# Fitting an antibody to a bacterial zinc-finger domain

A tryptophan sits on a helix in our target, a bacterial transcription factor zinc-finger domain-containing protein. It belongs to a site made mostly of loops, where cysteines, glutamines and acidic residues mingle with aromatic rings. The binder is an antibody Fv, made of heavy and light variable domains. None of these designs has been made or tested, so every structure and outcome is computed.

The target sequence: MNKRMKMCPACQQGYLYHSKPKYLHDEIILCDECDAVWLKGMNIFYGEYEKDFYSYVPFMESQGITSECIWEGDLFDHPYYEDENSNDMD

The starting antibody: VH: QVQLVQSGAEVKKPGASVKVSCKAFGYTFTHRRIHWVRQAPGQGLEWVGWISHKFSITNYAQKFQGRVTMTRDTSISTAYMELSRLRSDDTAVYYCARLWGDILGLSIWGQGTMVTVSS VL: DIQMTQSPSSVSASVGDRVTIACRASESVRNHLNWYQQRPGKAPQLLIYAASNLQSGVPSRFSGSGSGTDFTLTINSLQPEDFATYYCQQSFGGISTFGGGTKLEIK

Predicted starting complex, target first:
Amino acid sequence: MNKRMKMCPACQQGYLYHSKPKYLHDEIILCDECDAVWLKGMNIFYGEYEKDFYSYVPFMESQGITSECIWEGDLFDHPYYEDENSNDMD
Amino acid sequence: QVQLVQSGAEVKKPGASVKVSCKAFGYTFTHRRIHWVRQAPGQGLEWVGWISHKFSITNYAQKFQGRVTMTRDTSISTAYMELSRLRSDDTAVYYCARLWGDILGLSIWGQGTMVTVSS
Amino acid sequence: DIQMTQSPSSVSASVGDRVTIACRASESVRNHLNWYQQRPGKAPQLLIYAASNLQSGVPSRFSGSGSGTDFTLTINSLQPEDFATYYCQQSFGGISTFGGGTKLEIK
């Protein structure tokens, strides 16, 4: 089992994190370089914008969270690892 | 609006070290990587490396491995690049830079810091 | 590290000309290839990201193409403000490398 952090498939530069923005009800997956966002249950891959992934600022605005508030919380709470999907096989 | 403001020019002797700072203004510094890029006079751009957000993960170009150290102080929204055992061919303008939003290239650059290494 | 070979190193051209600049990567970088313009004494400015996407405010006379190892920047109908140095940059895999640059000079 490899405990390597998952590289962002959108930018191929950043790493992915489990993210807990303060005013968002659900956790998201967030890239620390390009702000790409995946929701819980989505396949983590570089696909079509606003279908297969989102961007943090527009996404948070679409959820009714104002620009002053979107940066609060544990935006990079803990790493998303390469093997997380295999751990969900139960 | 994000801005990167760098420390002033430095003159150093061979064998010394230099530490360049890059202060971020605007959005929270703690969730973005800072890249460092240098340019010797009359020469091309050369990527030095990056430092990550609050976990301070680093990645350096192979050429600089062992001579460069990148650090940060999140309390003052500042990243640092320190280059040791300076040589005359380290004379360059040193830039900090970062990505912004879903733009997948370096779209925000500091003004540059000239480092001159001379006897 | 991935090596980037940029050509030509310099080109002389006239206003209205079409110019093509090439970049080759030593191994595939998929579409993770960016182009920058740099005027003397200024920081570089992003022109094109992810091979072919124009940065906001970049005139449509600039275009990028390619994938994998071979990439091209094209400037149609050169303007006086386009005489500058151009760099490609790969950003694949958490490491970045710049090409050697192409200086575009007025003829």

Numbering runs sequentially along each chain rather than following an antibody scheme. Antibody residues are marked heavy or light, and all others belong to the target. Each round mutates the parent sequence, meaning the best design so far.

## 1. What do heavy L99F and light H32Y do?

Heavy Leu99 lies in CDR-H3 and light His32 in CDR-L1. Their contacts are unknown because the starting antibody cannot be placed reliably on the target. The predicted effect is strongly positive, and this becomes the parent sequence.

Heavy Phe99 rests against Glu33, while light Tyr32 lies along Ala10, Cys11 and Gln12 and hydrogen-bonds to the Ala10 backbone. The larger rings probably give these loops a surface to settle on, though either mutation could be responsible.

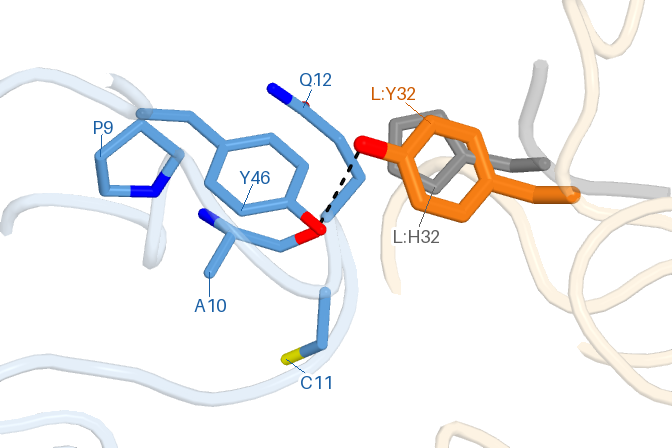
Light H32Y is shown with the old side chain in gray, the new one in orange and target residues, including Ala10, Cys11 and Gln12, in blue. In every panel, a dashed line is a polar contact in that particular model; the discussion ignores those that don't recur across predictions.

## 2. How do heavy F99H and light R30G fare?

Heavy Phe99 contacts Glu33, and light Arg30 in CDR-L1 only grazes Gln12. By the model, this variant is far less likely to bind, so the parent sequence stays.

No dependable binding arrangement remains. Histidine may be too small or polar to replace phenylalanine, or glycine may loosen CDR-L1.

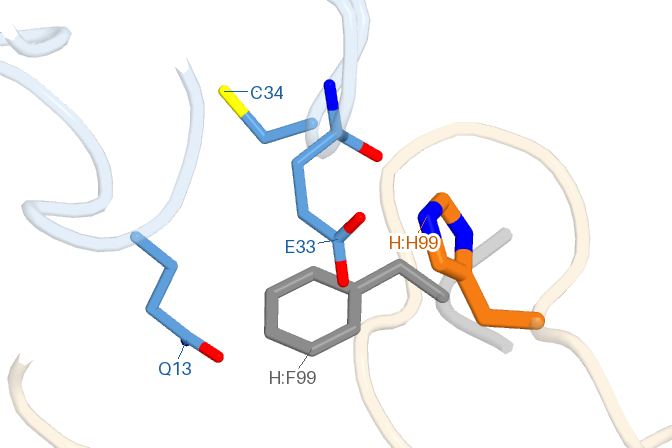
Heavy F99H is shown with target Gln13, Glu33 and Cys34.

## 3. What happens with heavy R33N and H53R?

In CDR-H1, heavy Arg33 forms a salt bridge with Asp32, hydrogen-bonds to the Gln13 backbone and touches Gly14 and Glu33. In CDR-H2, heavy His53 sits against Tyr17, Asp32 and Phe76. The pair is expected to hurt and is dropped.

The antibody shifts. Heavy Arg53 hydrogen-bonds to the Asp32 backbone and to Glu33, but heavy Asn33 makes only glancing contact, and CDR-L3 loses hydrogen bonds to Gln12 and Gln13. Accommodating the long arginine may be what moves the interface.

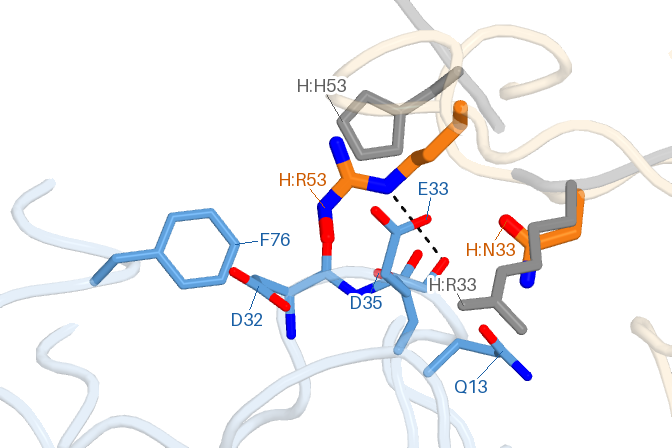
Heavy R33N and H53R appear near target Gln13, Asp32 and Glu33, with the old binder laid onto the new pose.

## 4. What about heavy F99G and light Y32H?

Heavy Phe99 leans on Glu33, and light Tyr32 covers Ala10 through Gln12. Replacing them is computed to be highly unfavorable.

The antibody again has no trustworthy placement, which suggests that at least one of these residues anchors it. Both stay.

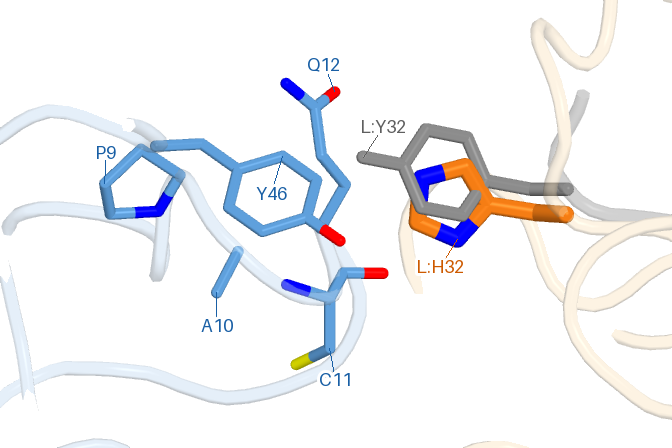
Light Y32H is shown beside target Pro9 through Gln12 and Tyr46.

## 5. How does heavy R33N do alongside light N31K?

Heavy Arg33 pairs with Asp32 and reaches the Gln13 backbone, while light Asn31 in CDR-L1 has no lasting contact. These mutations are predicted to strengthen binding greatly, and both enter the parent sequence.

Heavy Asn33 keeps the Gln13 bond and hydrogen-bonds to Glu33 through both side chain and backbone. Light Lys31 meets Tyr46. Heavy His31, Arg32 and Trp50 gain contacts with target Asp32, Glu33 and Gln13, respectively, although CDR-L3 gives up some backbone bonds. The shorter asparagine plausibly lets CDR-H1 nestle against the acidic loop, repaying the lost salt bridge. That casts suspicion on heavy H53R in round 3.

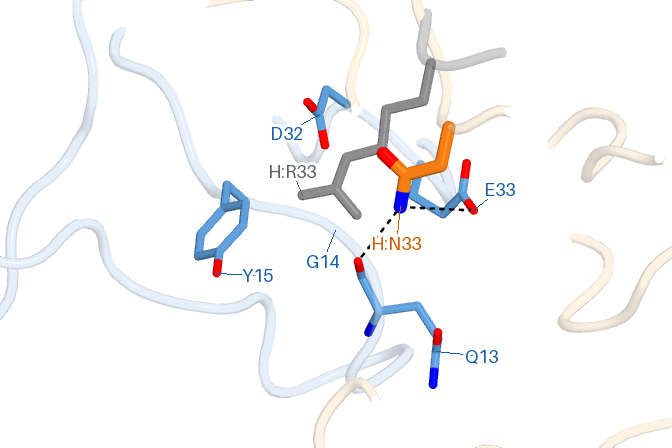
Heavy R33N is shown with target Gln13, Asp32 and Glu33.

## 6. What comes of heavy N33R and light G93F?

Heavy Asn33 hydrogen-bonds to Gln13 and Glu33, and the backbone of light Gly93 in CDR-L3 bonds to Gln12. The predicted effect is strongly negative, so neither mutation is kept.

Heavy Arg33 regains the Asp32 salt bridge and light Phe93 reaches Met7, but the asparagine's bonds to Glu33 disappear. A close polar fit seems to matter more here than charge pairing, though the added ring may share the blame.

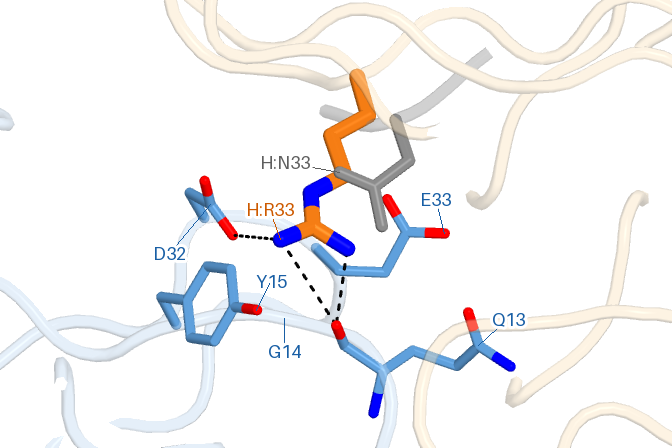
Heavy N33R appears among target Gln13, Gly14, Asp32 and Glu33.

## 7. What do heavy S52N and F55E change?

In CDR-H2, heavy Ser52 hydrogen-bonds to Asp32, and heavy Phe55 nestles among Met5, Tyr17 and Pro79. The change is expected to hurt badly and is discarded.

The antibody moves, leaving heavy Asn52 brushing Gln13 and heavy Glu55 without a stable partner. A carboxylate probably suits that largely nonpolar patch poorly, and asparagine may not fit where serine does.

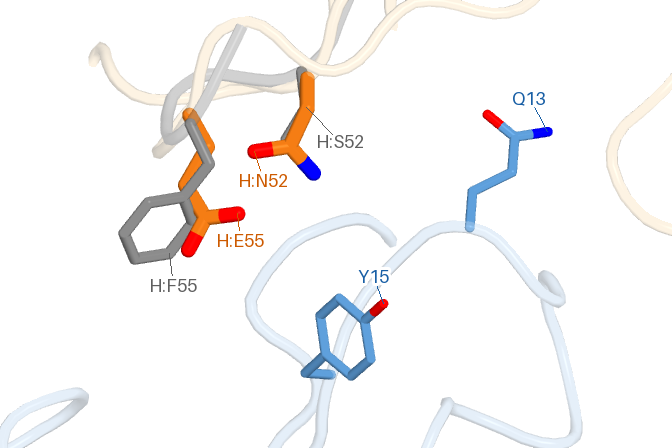
Heavy S52N and F55E are shown with target Gln13 and Tyr15, with the old binder overlaid on the new pose.

## 8. How do light R30S and K31N play out?

Light Arg30 skims Gln12 and Tyr46, and light Lys31 lies against Tyr46. The pair is predicted to weaken binding, so the parent sequence stands.

Neither shorter residue holds a contact, and heavy Asn33 loses a hydrogen bond to Glu33. Reduced reach or less positive charge near an acidic target could explain it.

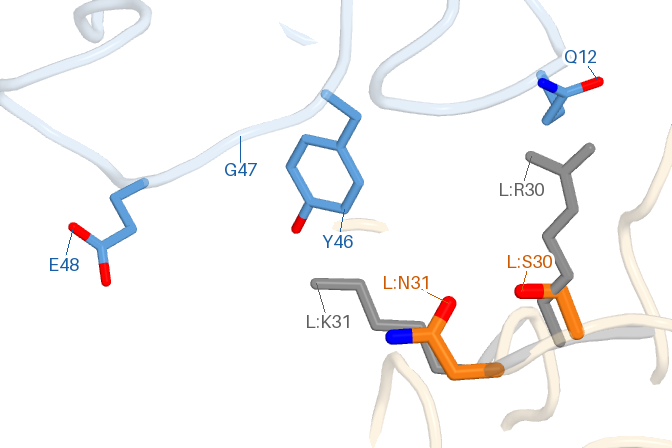
Light R30S and K31N appear near target Gln12, Tyr46 and Glu48.

## 9. What follows from heavy H31I and light I95M?

Heavy His31 in CDR-H1 touches Asp32, Trp71 and Phe76, while light Ile95 in CDR-L3 scarcely reaches Gln13. The result is computed to be unfavorable and is set aside.

Light Met95 bonds to Gln13 through its backbone. Heavy Ile31 keeps the aromatic neighbors but loses Asp32, suggesting that histidine better suits this border between rings and an acid.

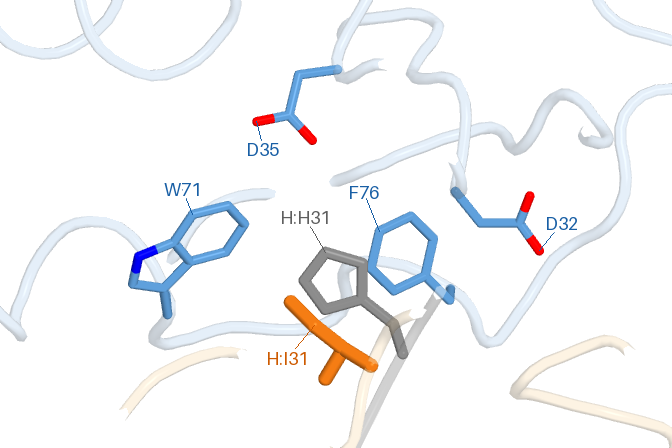
Heavy H31I is shown with target Asp32, Trp71 and Phe76.

## 10. Where do heavy F55I and F99R lead?

Heavy Phe55 contacts Met5, Tyr17 and Pro79, and heavy Phe99 now touches both Gln13 and Glu33. The model finds this variant much less likely to bind, and both rings stay.

Heavy Ile55 retains only Tyr17. Heavy Arg99 forms a salt bridge with Glu33, but heavy Asn33 and heavy His35 lose hydrogen bonds to that glutamate. Arginine may be competing for an acid that is already well served.

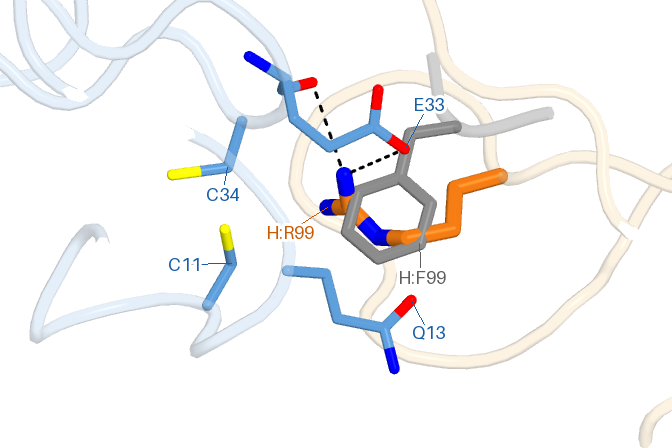
Heavy F99R is shown with target Cys11, Gln13, Glu33 and Cys34.

## 11. What is the effect of heavy H53R with light F92Y?

Heavy His53 hydrogen-bonds to Asp32 and rests on Phe76, while light Phe92 in CDR-L3 lies against Gln12. Binding is predicted to weaken sharply, so the pair is dropped.

Light Tyr92 preserves its contact, but heavy Arg53 hardly reaches Asp32, and heavy Lys54 loses its salt bridge to Asp77. The arginine looks the likelier cause.

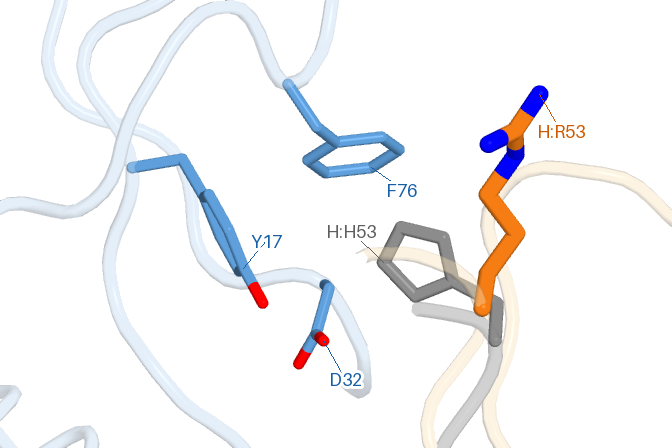
Heavy H53R appears beside target Tyr17, Asp32 and Phe76.

## 12. How about heavy K54Q and light R30D?

Heavy Lys54 in CDR-H2 pairs with Asp77 and bonds to the Phe76 backbone. Light Arg30 brushes Gln12 and Tyr46. The predicted effect is negative, leaving the parent sequence unchanged.

Heavy Gln54 touches Tyr17 and Phe76 without the lysine's polar links, and light Asp30 finds no steady partner. Both mutations make the antibody more negative, which probably suits this acidic surface poorly.

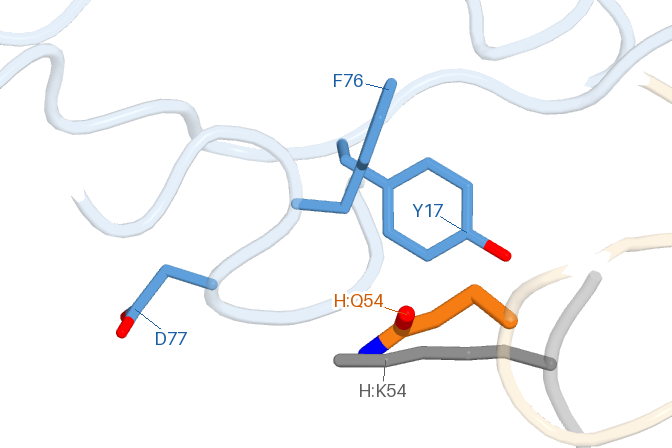
Heavy K54Q is shown with target Tyr17, Phe76 and Asp77.

## 13. What do heavy D102T and light F92K bring?

Heavy Asp102 in CDR-H3 touches Tyr49 and hydrogen-bonds to Ser55, while light Phe92 covers Gln12. These mutations are expected to hurt and are not kept.

Heavy Thr102 merely rests on Ser55, light Lys92 skims Gln12 and Gln13, and light Tyr32 loses hold of Ala10. Added positive charge apparently cannot make up for lost local fit.

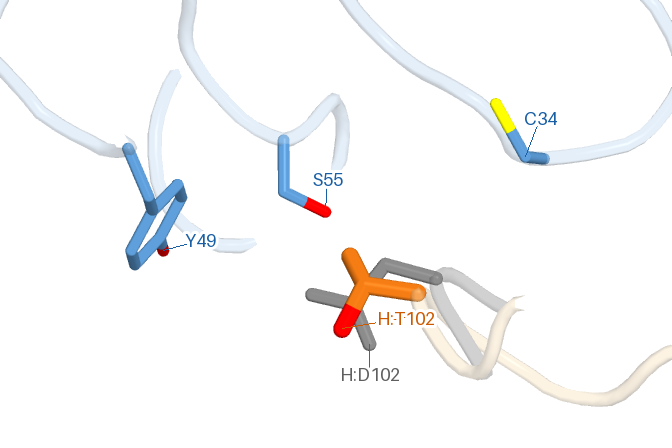
Heavy D102T appears with target Cys34, Tyr49 and Ser55.

## 14. How does CDR-L3 respond to light G93K and G94F?

Both glycines hydrogen-bond to Gln12 through their backbones. Replacing them is computed to be very unfavorable, so they remain.

Light Phe94 spreads across Met7 and Gln13 through Tyr15, while light Lys93 makes only faint contact. Meanwhile, CDR-H1 loses contacts with Asp32, Glu33 and Trp71. Bulk on the light side may pry the heavy side away.

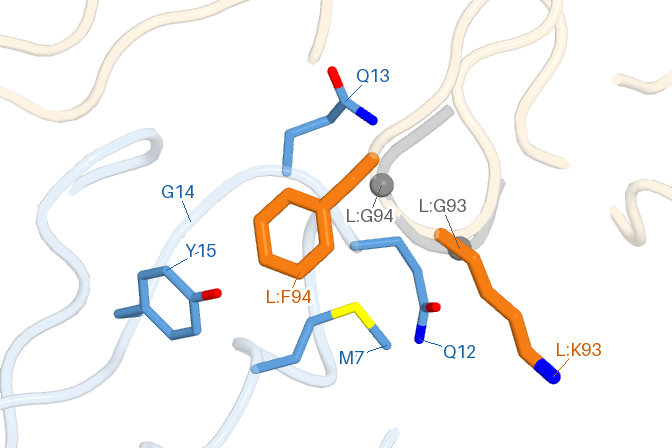
Light G93K and G94F are shown with target Met7 and Gln12 through Tyr15.

## 15. What results from heavy H31F and light F92L?

Heavy His31 spans Asp32, Trp71 and Phe76, and light Phe92 contacts Gln12. This variant is less likely to bind, by the model, and goes no further.

Light Leu92 still meets Gln12. Heavy Phe31 settles on Leu75 and Phe76, leaving Asp32 and Trp71. As in round 9, a nonpolar replacement seems unable to serve the acidic side of this spot.

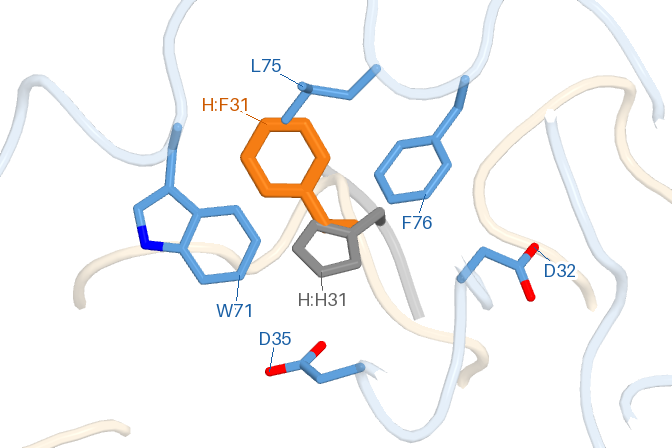
Heavy H31F appears among target Asp32, Trp71, Leu75 and Phe76.

## 16. How do heavy Y27V and light S91D compare with the parent sequence?

Heavy Tyr27 in CDR-H1 leans on Glu68, and light Ser91 in CDR-L3 hydrogen-bonds to Gln13 through its backbone. The pair is predicted to weaken binding and is left behind.

Light Asp91 keeps the Gln13 contacts, but heavy Val27 loses Glu68. The missing ring or added negative charge may be responsible. Heavy His53 also lets go of Asp32 and Phe76, for no obvious local reason.

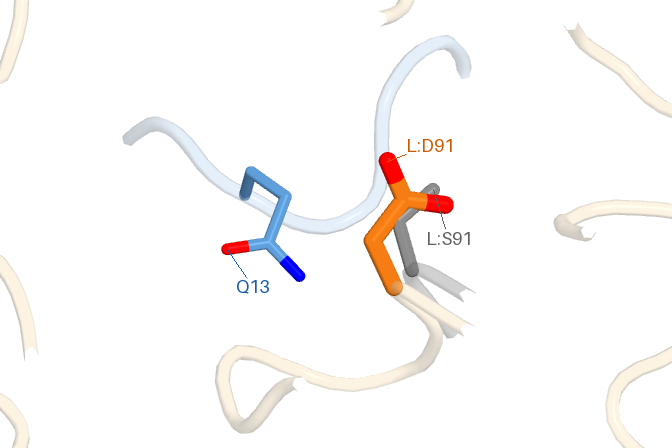
Light S91D is shown beside target Gln13.

## 17. What happens with light K31G and S91M?

Light Lys31 touches Tyr46, and light Ser91 contacts Gln13. The predicted effect is about neutral, and the parent sequence is retained.

Light Met91 holds the same contacts, light Gly31 loses Tyr46, and the backbone of light Ile95 gains a bond to Gln13. Unless these changes offset each other, the lysine contributes little, pointing to heavy R33N as the main gain in round 5.

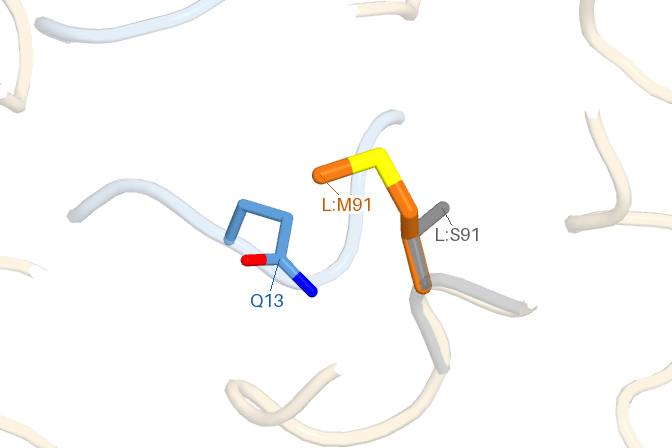
Light S91M is shown beside target Gln13.

## 18. What does heavy H53R do with light R30S?

Heavy His53 engages Asp32 and Phe76, while light Arg30 grazes Gln12 and Tyr46. The combination is expected to hurt severely and is rejected.

Neither new residue keeps a stable contact, and nearby heavy-chain links to Asp32, Glu33 and Phe76 fall away. Heavy H53R has now lost ground with three different partners, suggesting that arginine fits poorly in the histidine's niche.

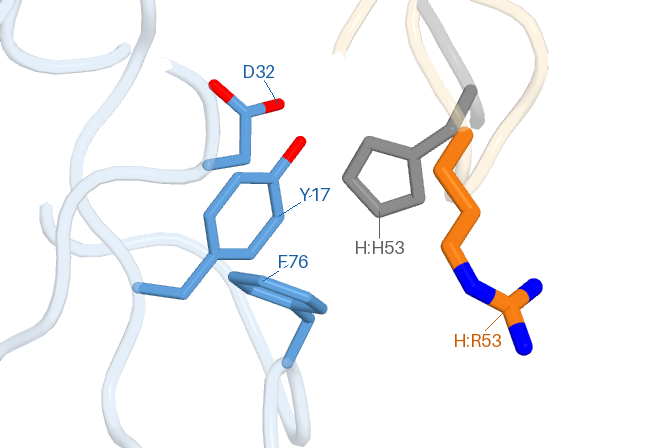
Heavy H53R is shown with target Tyr17, Asp32 and Phe76.

## What this target wants from a binder

The best design comes from round 5 and carries heavy R33N and L99F with light N31K and H32Y. It is predicted to bind far better than the starting antibody, with a confidently modelled interface.

Its sequence: VH: QVQLVQSGAEVKKPGASVKVSCKAFGYTFTHRNIHWVRQAPGQGLEWVGWISHKFSITNYAQKFQGRVTMTRDTSISTAYMELSRLRSDDTAVYYCARFWGDILGLSIWGQGTMVTVSS VL: DIQMTQSPSSVSASVGDRVTIACRASESVRKYLNWYQQRPGKAPQLLIYAASNLQSGVPSRFSGSGSGTDFTLTINSLQPEDFATYYCQQSFGGISTFGGGTKLEIK

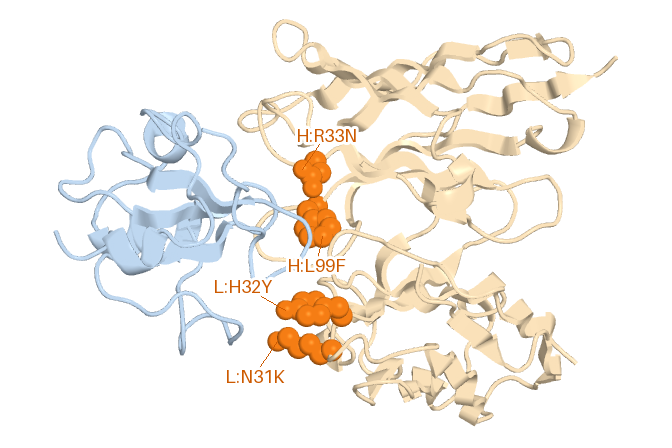
The final complex shows the target in pale blue and the binder in pale orange, with side chains that differ from the start as orange spheres.

The predictions favor compact hydrogen-bonding side chains around the target's acidic loop. Heavy Asn33 and heavy His35 serve Glu33, while heavy Ser52 and heavy His53 serve Asp32. Heavy His31 links that loop to Trp71 and Phe76. Farther out, heavy Lys54 pairs with Asp77, and heavy Asp102 bonds to Ser55.

They also favor aromatic rings: heavy Phe99 against Gln13 and Glu33, light Tyr32 along Pro9 through Gln12, and heavy Phe55 on Met5, Tyr17 and Pro79. CDR-L3 works largely through its backbone, with glycines preferred at light positions 93 and 94 and some latitude at light 91.

Because the mutations come in pairs, these individual preferences remain inferences. Taken together, the predictions argue against arginine at heavy 33, 53 or 99, nonpolar replacements at heavy 31, bulk in place of the CDR-L3 glycines, and extra acids facing the target. They favor keeping the hydrogen bonds around Asp32 and Glu33 intact, even over gaining a salt bridge.